# A helical minibinder against a polyketide cyclase

A proline on a glycine-rich loop marked one end of the binding site on this polyketide cyclase, and a helix bearing alanines and a methionine ran toward the other. A 94-residue minibinder spanned the site with its first and fourth helices.

Target sequence: MPVMQSRIIHLSVEKPWAEVYDFAANPGNMPRWAAGLAGGLEADGEDWIAKGGPLGEVRVNFAPHNEFGVIDHVVTLPDGLKVYNALRVTPNGSGTEVSFTLLRLEGMTDEDFEQDASAITADLEMLKSLLEAD

Starting binder: GRLMTPAEFYRLWLSFYADTLSALKKGDREGLARVRRKLERTREEWRDDDIARRVADALMRYLEKLAGAGSANEVKDLFSEAYHEMSAIVAERN

A model of the two together, with the target as the first chain:
């Protein structure tokens, strides 16, 4: 497997790291800010299941709780394809830096890749808005 | 003709969400117009797919509501409603 093209999508949230981690790492909150999971997640053992979306049933496995801001998760599609999502939060002064590493999977056109980058940007902006609201 | 696939519906949704949210945050009326034109093009391109036409129509209705939204919470609720309506329409195929 060759090294894929990548892009790190990131932004700063003006909230303490622990608050951002607690919110973003909670799978119950992810449907509130991640467009691809807007239909919700239901716990199933150590995994979470998203149903009813246009992709059909998808399964999400999250990194366990940790002190390093790792919110990585693996999405398993109905055809068995696995997508690794590298989502991280790190301290940035009194706030937090949120980052996502986007990889260009085989078969993605330039338009697909830019569309994915735009979607991740929108997700992180929604997360920022929710965390920074009163 | 050919029917829109689940992956194509998913990408349509992601594009709608990202472009609309970006336009709203920037106050970009031209950006909202571009989203509408893309949905209209989708409706024409997929004119033989009743489900795809209905999804495009639903997203256009939500686009108008989103353009008039007055708060971040209202925007979030409208996107959630749009996703659920799109998903219900797509589910009729299966």
């Amino acid at each position: 497997m060759p090294v894929m093209q990548s892009r790190i999508i990131h932004l700063s949230v003006e909230k303490p790291w622990a608050e951002v981690y607690d919110f973003a790492a909670n799978p119950g909150n992810m449907p509130r800010w991640a467009a691809g999971l807007a239909g919700g997640l239901e716990a199933d053992g150590e995994d979470w299941i998203a149903k009813g979306g246009p992709l059909g049933e998808v399964r999400v496995n999250f990194a366990p709780h940790n002190e390093f801001g790792v919110i990585d998760h693996v999405v398993t599609l109905p055809d068995g394809l696995k997508v690794y999502n590298a989502l991280r939060v790190t301290p940035n002064g009194s706030g937090t830096e949120v980052s996502f590493t986007l990889l260009r999977l085989e078969g993605m056109t330039d338009e697909d890749f830019e569309q994915d980058a735009s979607a991740i940007t929108a997700d992180l902006e929604m997360l920022k808005s929710l965390l920074e609201a009163d | 003709g050919r029917l829109m696939t689940p992956a194509e519906f998913y990408r349509l949704w992601l594009s709608f969400y990202a472009d609309t949210l970006s336009a709203l945050k920037k106050g970009d009326r031209e950006g909202l117009a571009r989203v509408r034109r893309k949905l209209e093009r989708t409706r024409e391109e997929w004119r033989d797919d009743d489900i795809a036409r209905r999804v495009a129509d639903a997203l256009m209705r939500y686009l108008e509501k989103l353009a008039g939204a007055g708060s971040a919470n209202e925007v979030k609720d409208l996107f959630s409603e749009a996703y659920h309506e799109m998903s219900a329409i797509v589910a009729e195929r299966n």

The proline, target P54, lay against binder F9, Y10, Y83 and M86. All structures and changes in binding were computed, and none was checked by experiment. Each candidate was made from the best design so far. Swapped residues belong to the binder, and the partners they touched belong to the target.

## The proline loop and the target helix

The first candidate combined L21G, at a leucine resting on target A122 and M126, with Y83H, at a tyrosine covering A38, G39 and P54. Here the pair lowered predicted binding sharply. No reliable pose emerged, though lost nonpolar packing was a plausible cause.

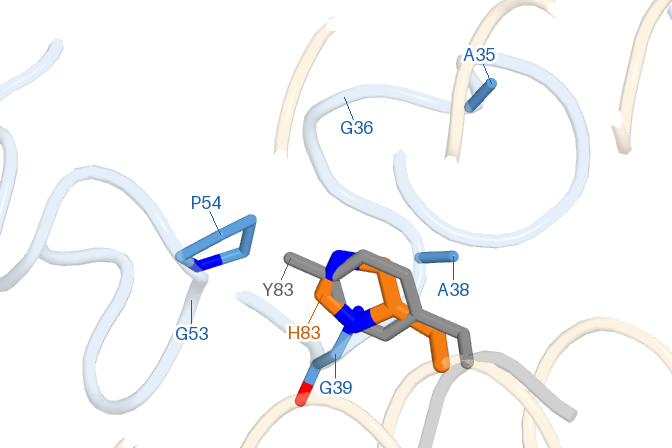
Y83H near target A38, G39 and P54, with the old side chain gray, the new one orange and target residues blue. These views use one predicted model apiece and draw its polar contacts as dashes; the text counts only contacts that most of the models share.

Y17I replaced a ring lying on target A35 and A122, while K76F replaced a lysine against M126 and L130. With both applied, binding was expected to weaken greatly. The binder could not be placed with confidence, leaving the cause unresolved.

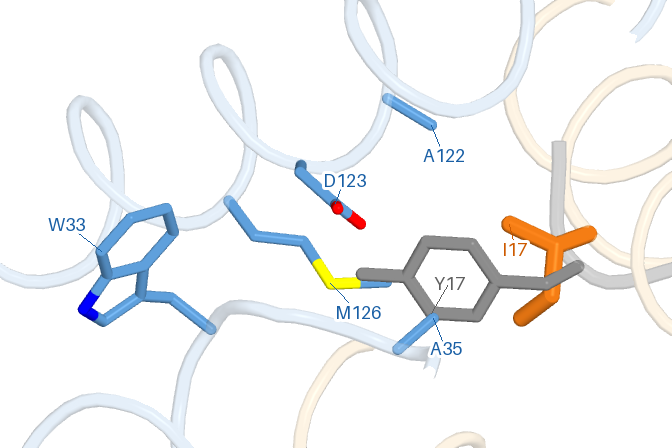
Y17I beside target W33, A35 and A122.

F9W and Y10E altered two rings touching target P54, the second also reaching G36 and L55. Our model estimated that they diminished binding. The pose was uncertain, but extra bulk or a charge may have suited this nonpolar patch poorly.

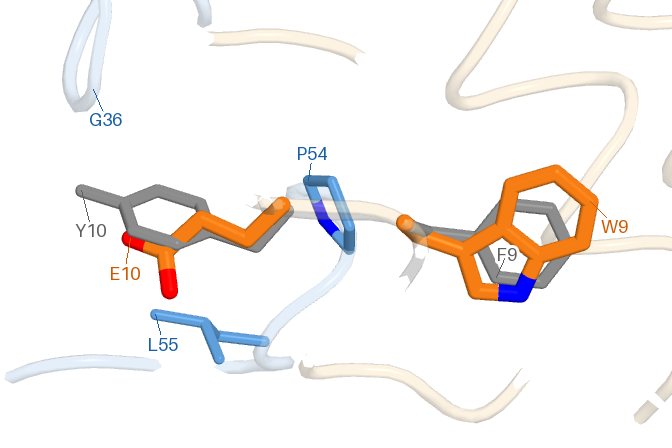
F9W and Y10E near target G36, P54 and L55.

A18G removed a methyl group that met target S118. Here one swap lowered predicted binding steeply. There was no dependable pose to inspect; glycine may have both loosened the first helix and sacrificed a close fit.

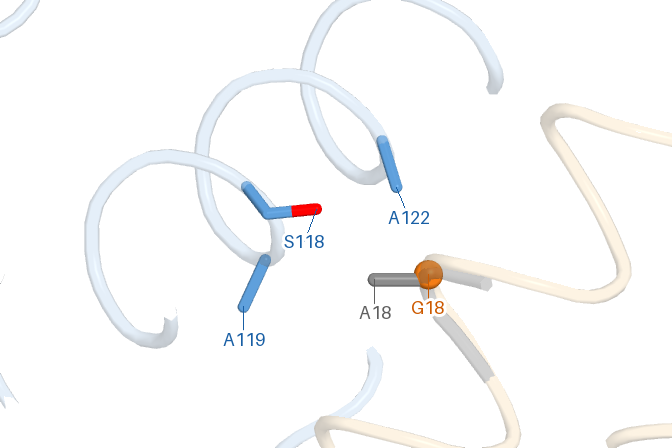
A18G facing target S118, A119 and A122.

S87N changed a serine hydrogen-bonded to the backbone of target G52. With it applied, binding was expected to stay about the same, and serine was retained. Asparagine preserved the bond and added contact with G52 and G53, to no evident benefit.

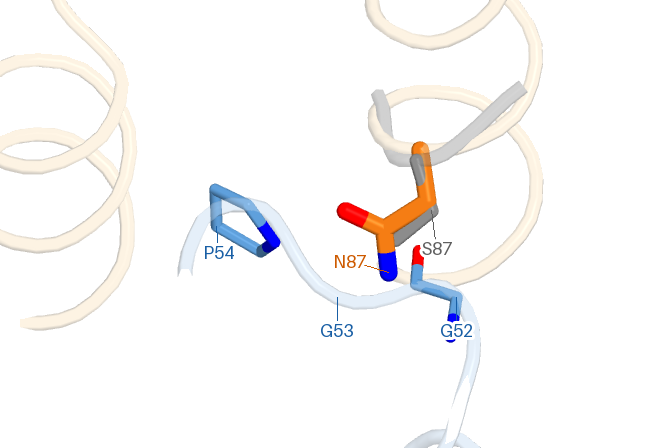
S87N beside target G52, G53 and P54.

L21F enlarged the leucine on target A122 and M126, and Y83F removed the hydroxyl from the ring over A38, G39 and P54. Our model estimated that the pair boosted binding, making this the best design so far. F21 additionally reached E125, and F83 reached G53, while binder R11 gained a salt bridge and a hydrogen bond to target D112. Broader packing by either ring could have contributed.

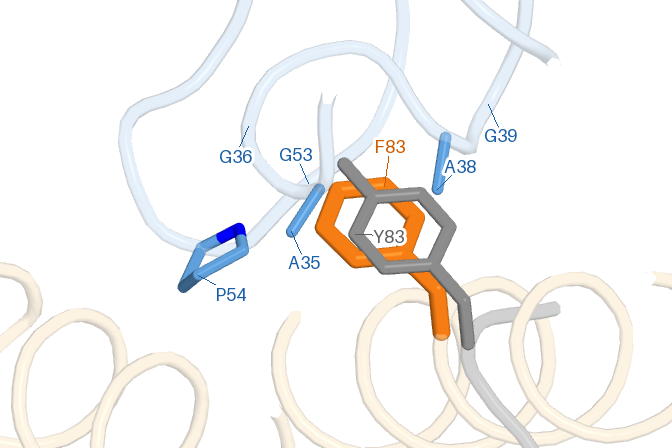
Y83F over target A38, G39, G53 and P54.

## The acidic residues and the loop's rim

K25R exchanged a lysine salt-bridged to target E125, and M86I a methionine lying on P54. Here the swaps lowered predicted binding severely. Arginine kept the bridge, but isoleucine had no stable partner, and binder Y10 also left P54. Uncovering the proline seemed the likelier cost.

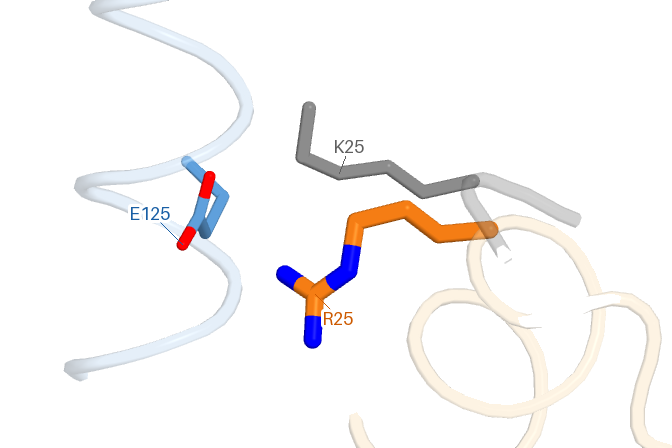
K25R beside target E125.

P6Y replaced a proline that grazed target P54 and L55, and F83Q the ring spanning A38, G39, G53 and P54. With both applied, binding was expected to weaken greatly. Y6 remained peripheral, Q83 held only A38 and P54, and binder W13, H84 and M86 lost contacts. A flexible amide probably covered the glycines less well than a flat ring.

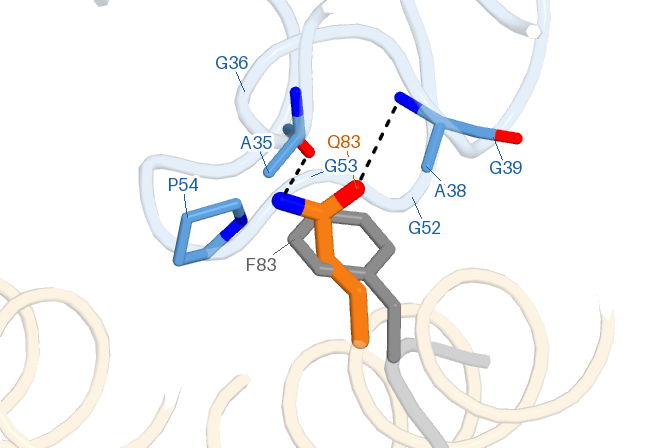
F83Q among target A38, G39, G53 and P54.

S15E and S87L changed serines that, respectively, brushed target Q115 and rested on G53. Our model estimated that they diminished binding considerably. E15 still hardly met Q115, L87 spread across G52, G53 and P54, and binder R11 lost its bridge to D112. The added negative charge may have been unwelcome near the target's aspartates, although leucine could have shared the blame.

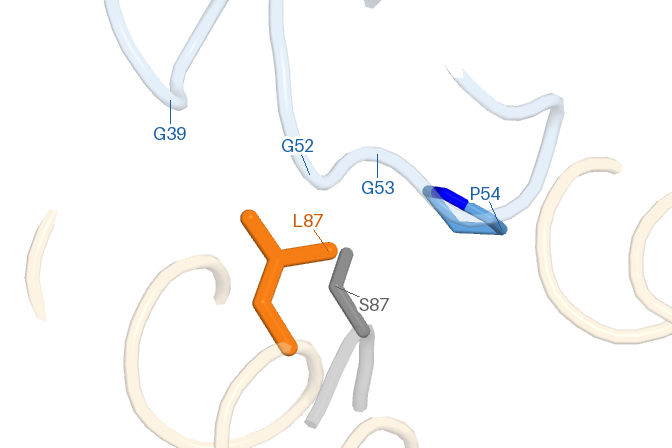
S87L against target G52, G53 and P54.

L14R put a charge where leucine touched target A119, while F21L shrank the side chain on A122, E125 and M126. Here predicted binding fell sharply. R14 formed a salt bridge with D116, L21 gave up E125, and binder R11 lost its hydrogen bond to D112. The new bridge perhaps failed to repay the cost of stripping water from arginine.

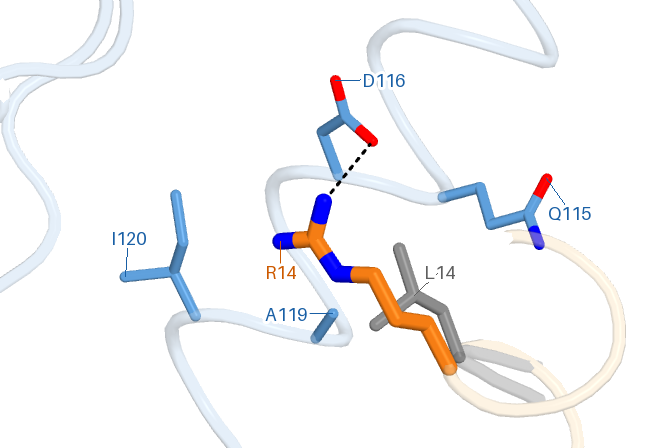
L14R near target D116 and A119.

F21Y added a hydroxyl to the ring on target A122, E125 and M126. With it applied, binding was expected to persist essentially unchanged, so phenylalanine stayed. Tyrosine kept those partners and hydrogen-bonded to the E125 backbone, possibly just replacing a bond to water.

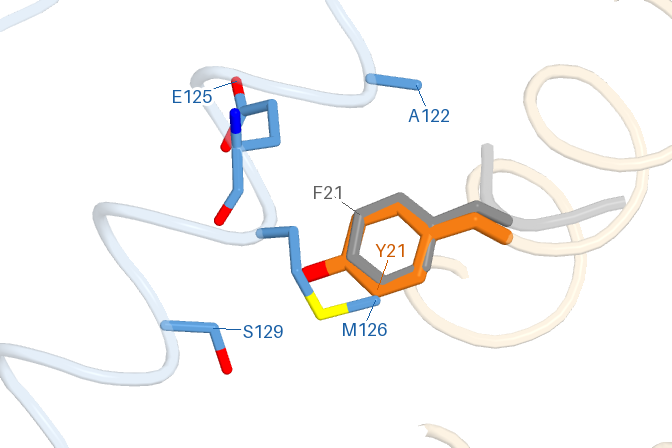
F21Y beside target A122, E125 and M126.

Y10A removed the ring lying on target P54 and L55. Our model estimated that it diminished binding. Alanine reached only L55, suggesting that the ring had earned its place by covering the proline.

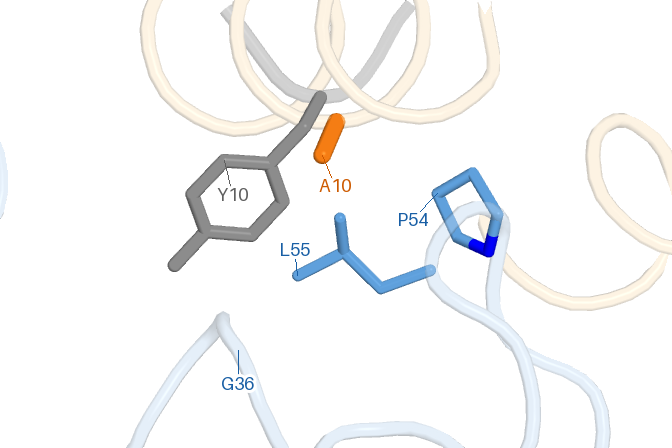
Y10A near target P54 and L55.

S15Y enlarged the serine skimming target Q115, and S87Q the one against G53. Here the pair lowered predicted binding. Y15 remained marginal, while Q87 hydrogen-bonded to the backbones of K51 and G52, and binder F83 lost G53. The longer amide may have disturbed packing at the loop.

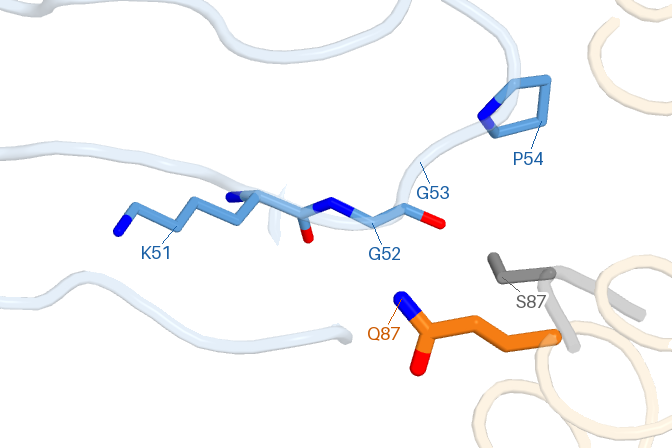
S87Q beside target K51, G52 and G53.

## The methionine patch and its surroundings

F21L shortened the residue on target A122, E125 and M126, and A72I enlarged an alanine that scarcely reached S129. With both applied, binding was expected to strengthen greatly, and this became the best design so far. L21 kept A122 and M126, I72 settled against M126, S129 and L130, and binder Y10 regained G36. The new hydrophobic packing by I72 was a plausible explanation, though neither swap was tested alone.

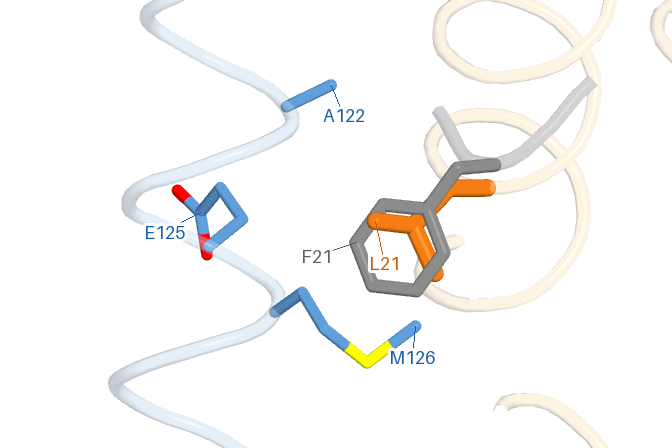
F21L facing target A122, E125 and M126.

A18F placed a ring where alanine lightly met target S118, A119 and A122; K25H replaced a lysine bonded to E125 and S129. Our model estimated that they diminished binding drastically. No trustworthy pose remained. Crowding at position 18 and loss of the lysine's salt bridge were both possible causes.

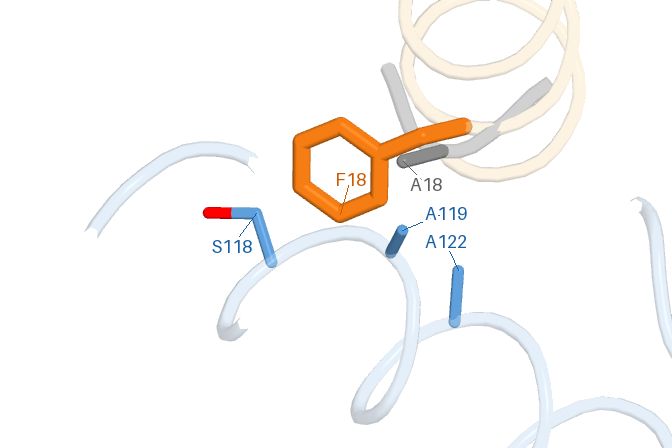
A18F facing target S118, A119 and A122.

W13Y and S87Q changed residues hydrogen-bonded to the target backbone at A35 and G52, respectively. Here predicted binding dropped steeply. Q87 kept its bond, but Y13 only grazed A35, and binder I72 and F83 lost some packing. Tyrosine probably could not put a donor where the indole had held one.

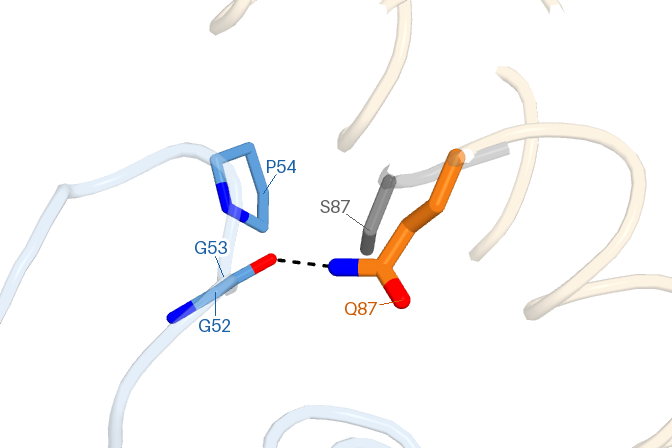
S87Q near target G52, G53 and P54.

Y17Q replaced a ring that lay on target A35 and A122 and bonded to the W33 backbone; L21H replaced the leucine on A122 and M126. With both applied, binding was expected to weaken greatly. Q17 retained only A35, and H21 met E125 and M126. Both had left A122, suggesting that polar side chains served this nonpolar spot poorly.

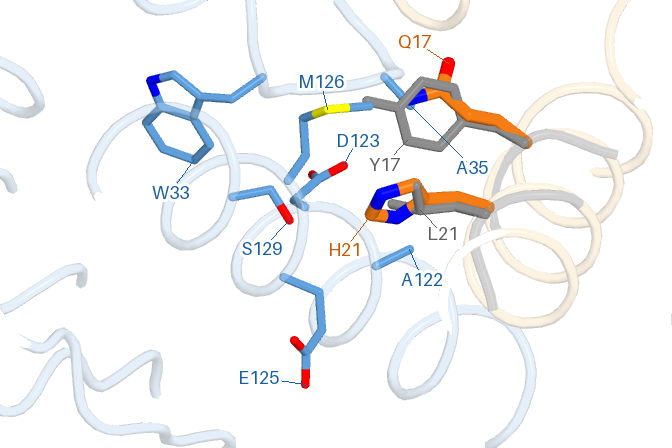
Y17Q and L21H near target W33, A35, A122 and M126.

S80I changed a serine at the fringe of target A38. Our model estimated that it boosted binding, and it was kept. Isoleucine made only glancing contact with P31, R32 and A38, while binder K76 gained packing against M126. These small shifts did not clearly explain the gain.

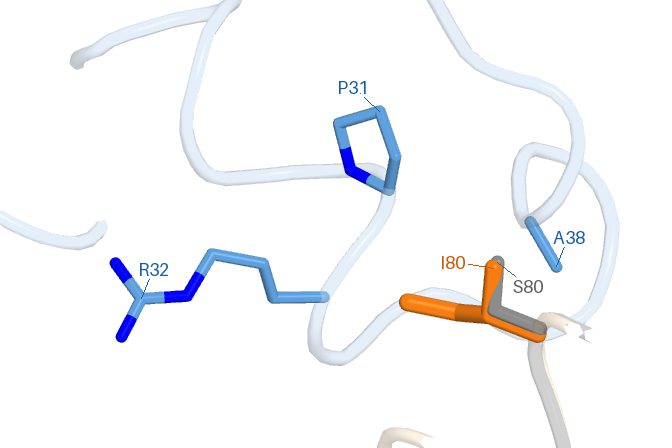
S80I near target P31, R32 and A38.

## The whole interface

The best design overall carried A72I, S80I and Y83F, with position 21 back at leucine, and was predicted to bind far better than the start.

Final binder: GRLMTPAEFYRLWLSFYADTLSALKKGDREGLARVRRKLERTREEWRDDDIARRVADALMRYLEKLAGAGSINEVKDLFIEAFHEMSAIVAERN

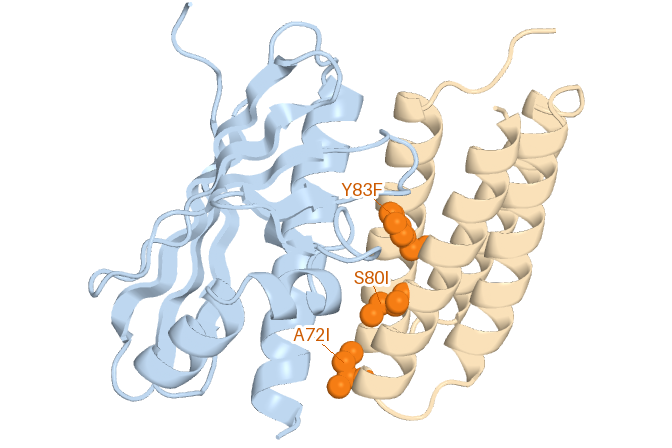
The final complex, with the target pale blue, the binder pale orange and the side chains changed from the start as orange spheres.

The predictions favored nonpolar cover at both ends of the site. Binder F9, Y10, F83 and M86 surrounded target P54, while binder Y17, L21 and I72 covered the helix around target A122, M126 and L130. Position 21 also accommodated phenylalanine or tyrosine, position 18 did best as alanine, and position 80 preferred isoleucine to serine. The favored designs also kept their polar anchors: binder W13 bonded to the target backbone, and binder R11 and K25 paired with acidic side chains.

The predictions argued against glycine at 18 and against removing the ring at 10. With less certainty, because the swaps came in pairs, they also disfavored bulk at 18 and charged or strongly polar replacements at 14, 17, 21 and 83. Extra hydrogen bonds or salt bridges did not by themselves ensure stronger predicted binding.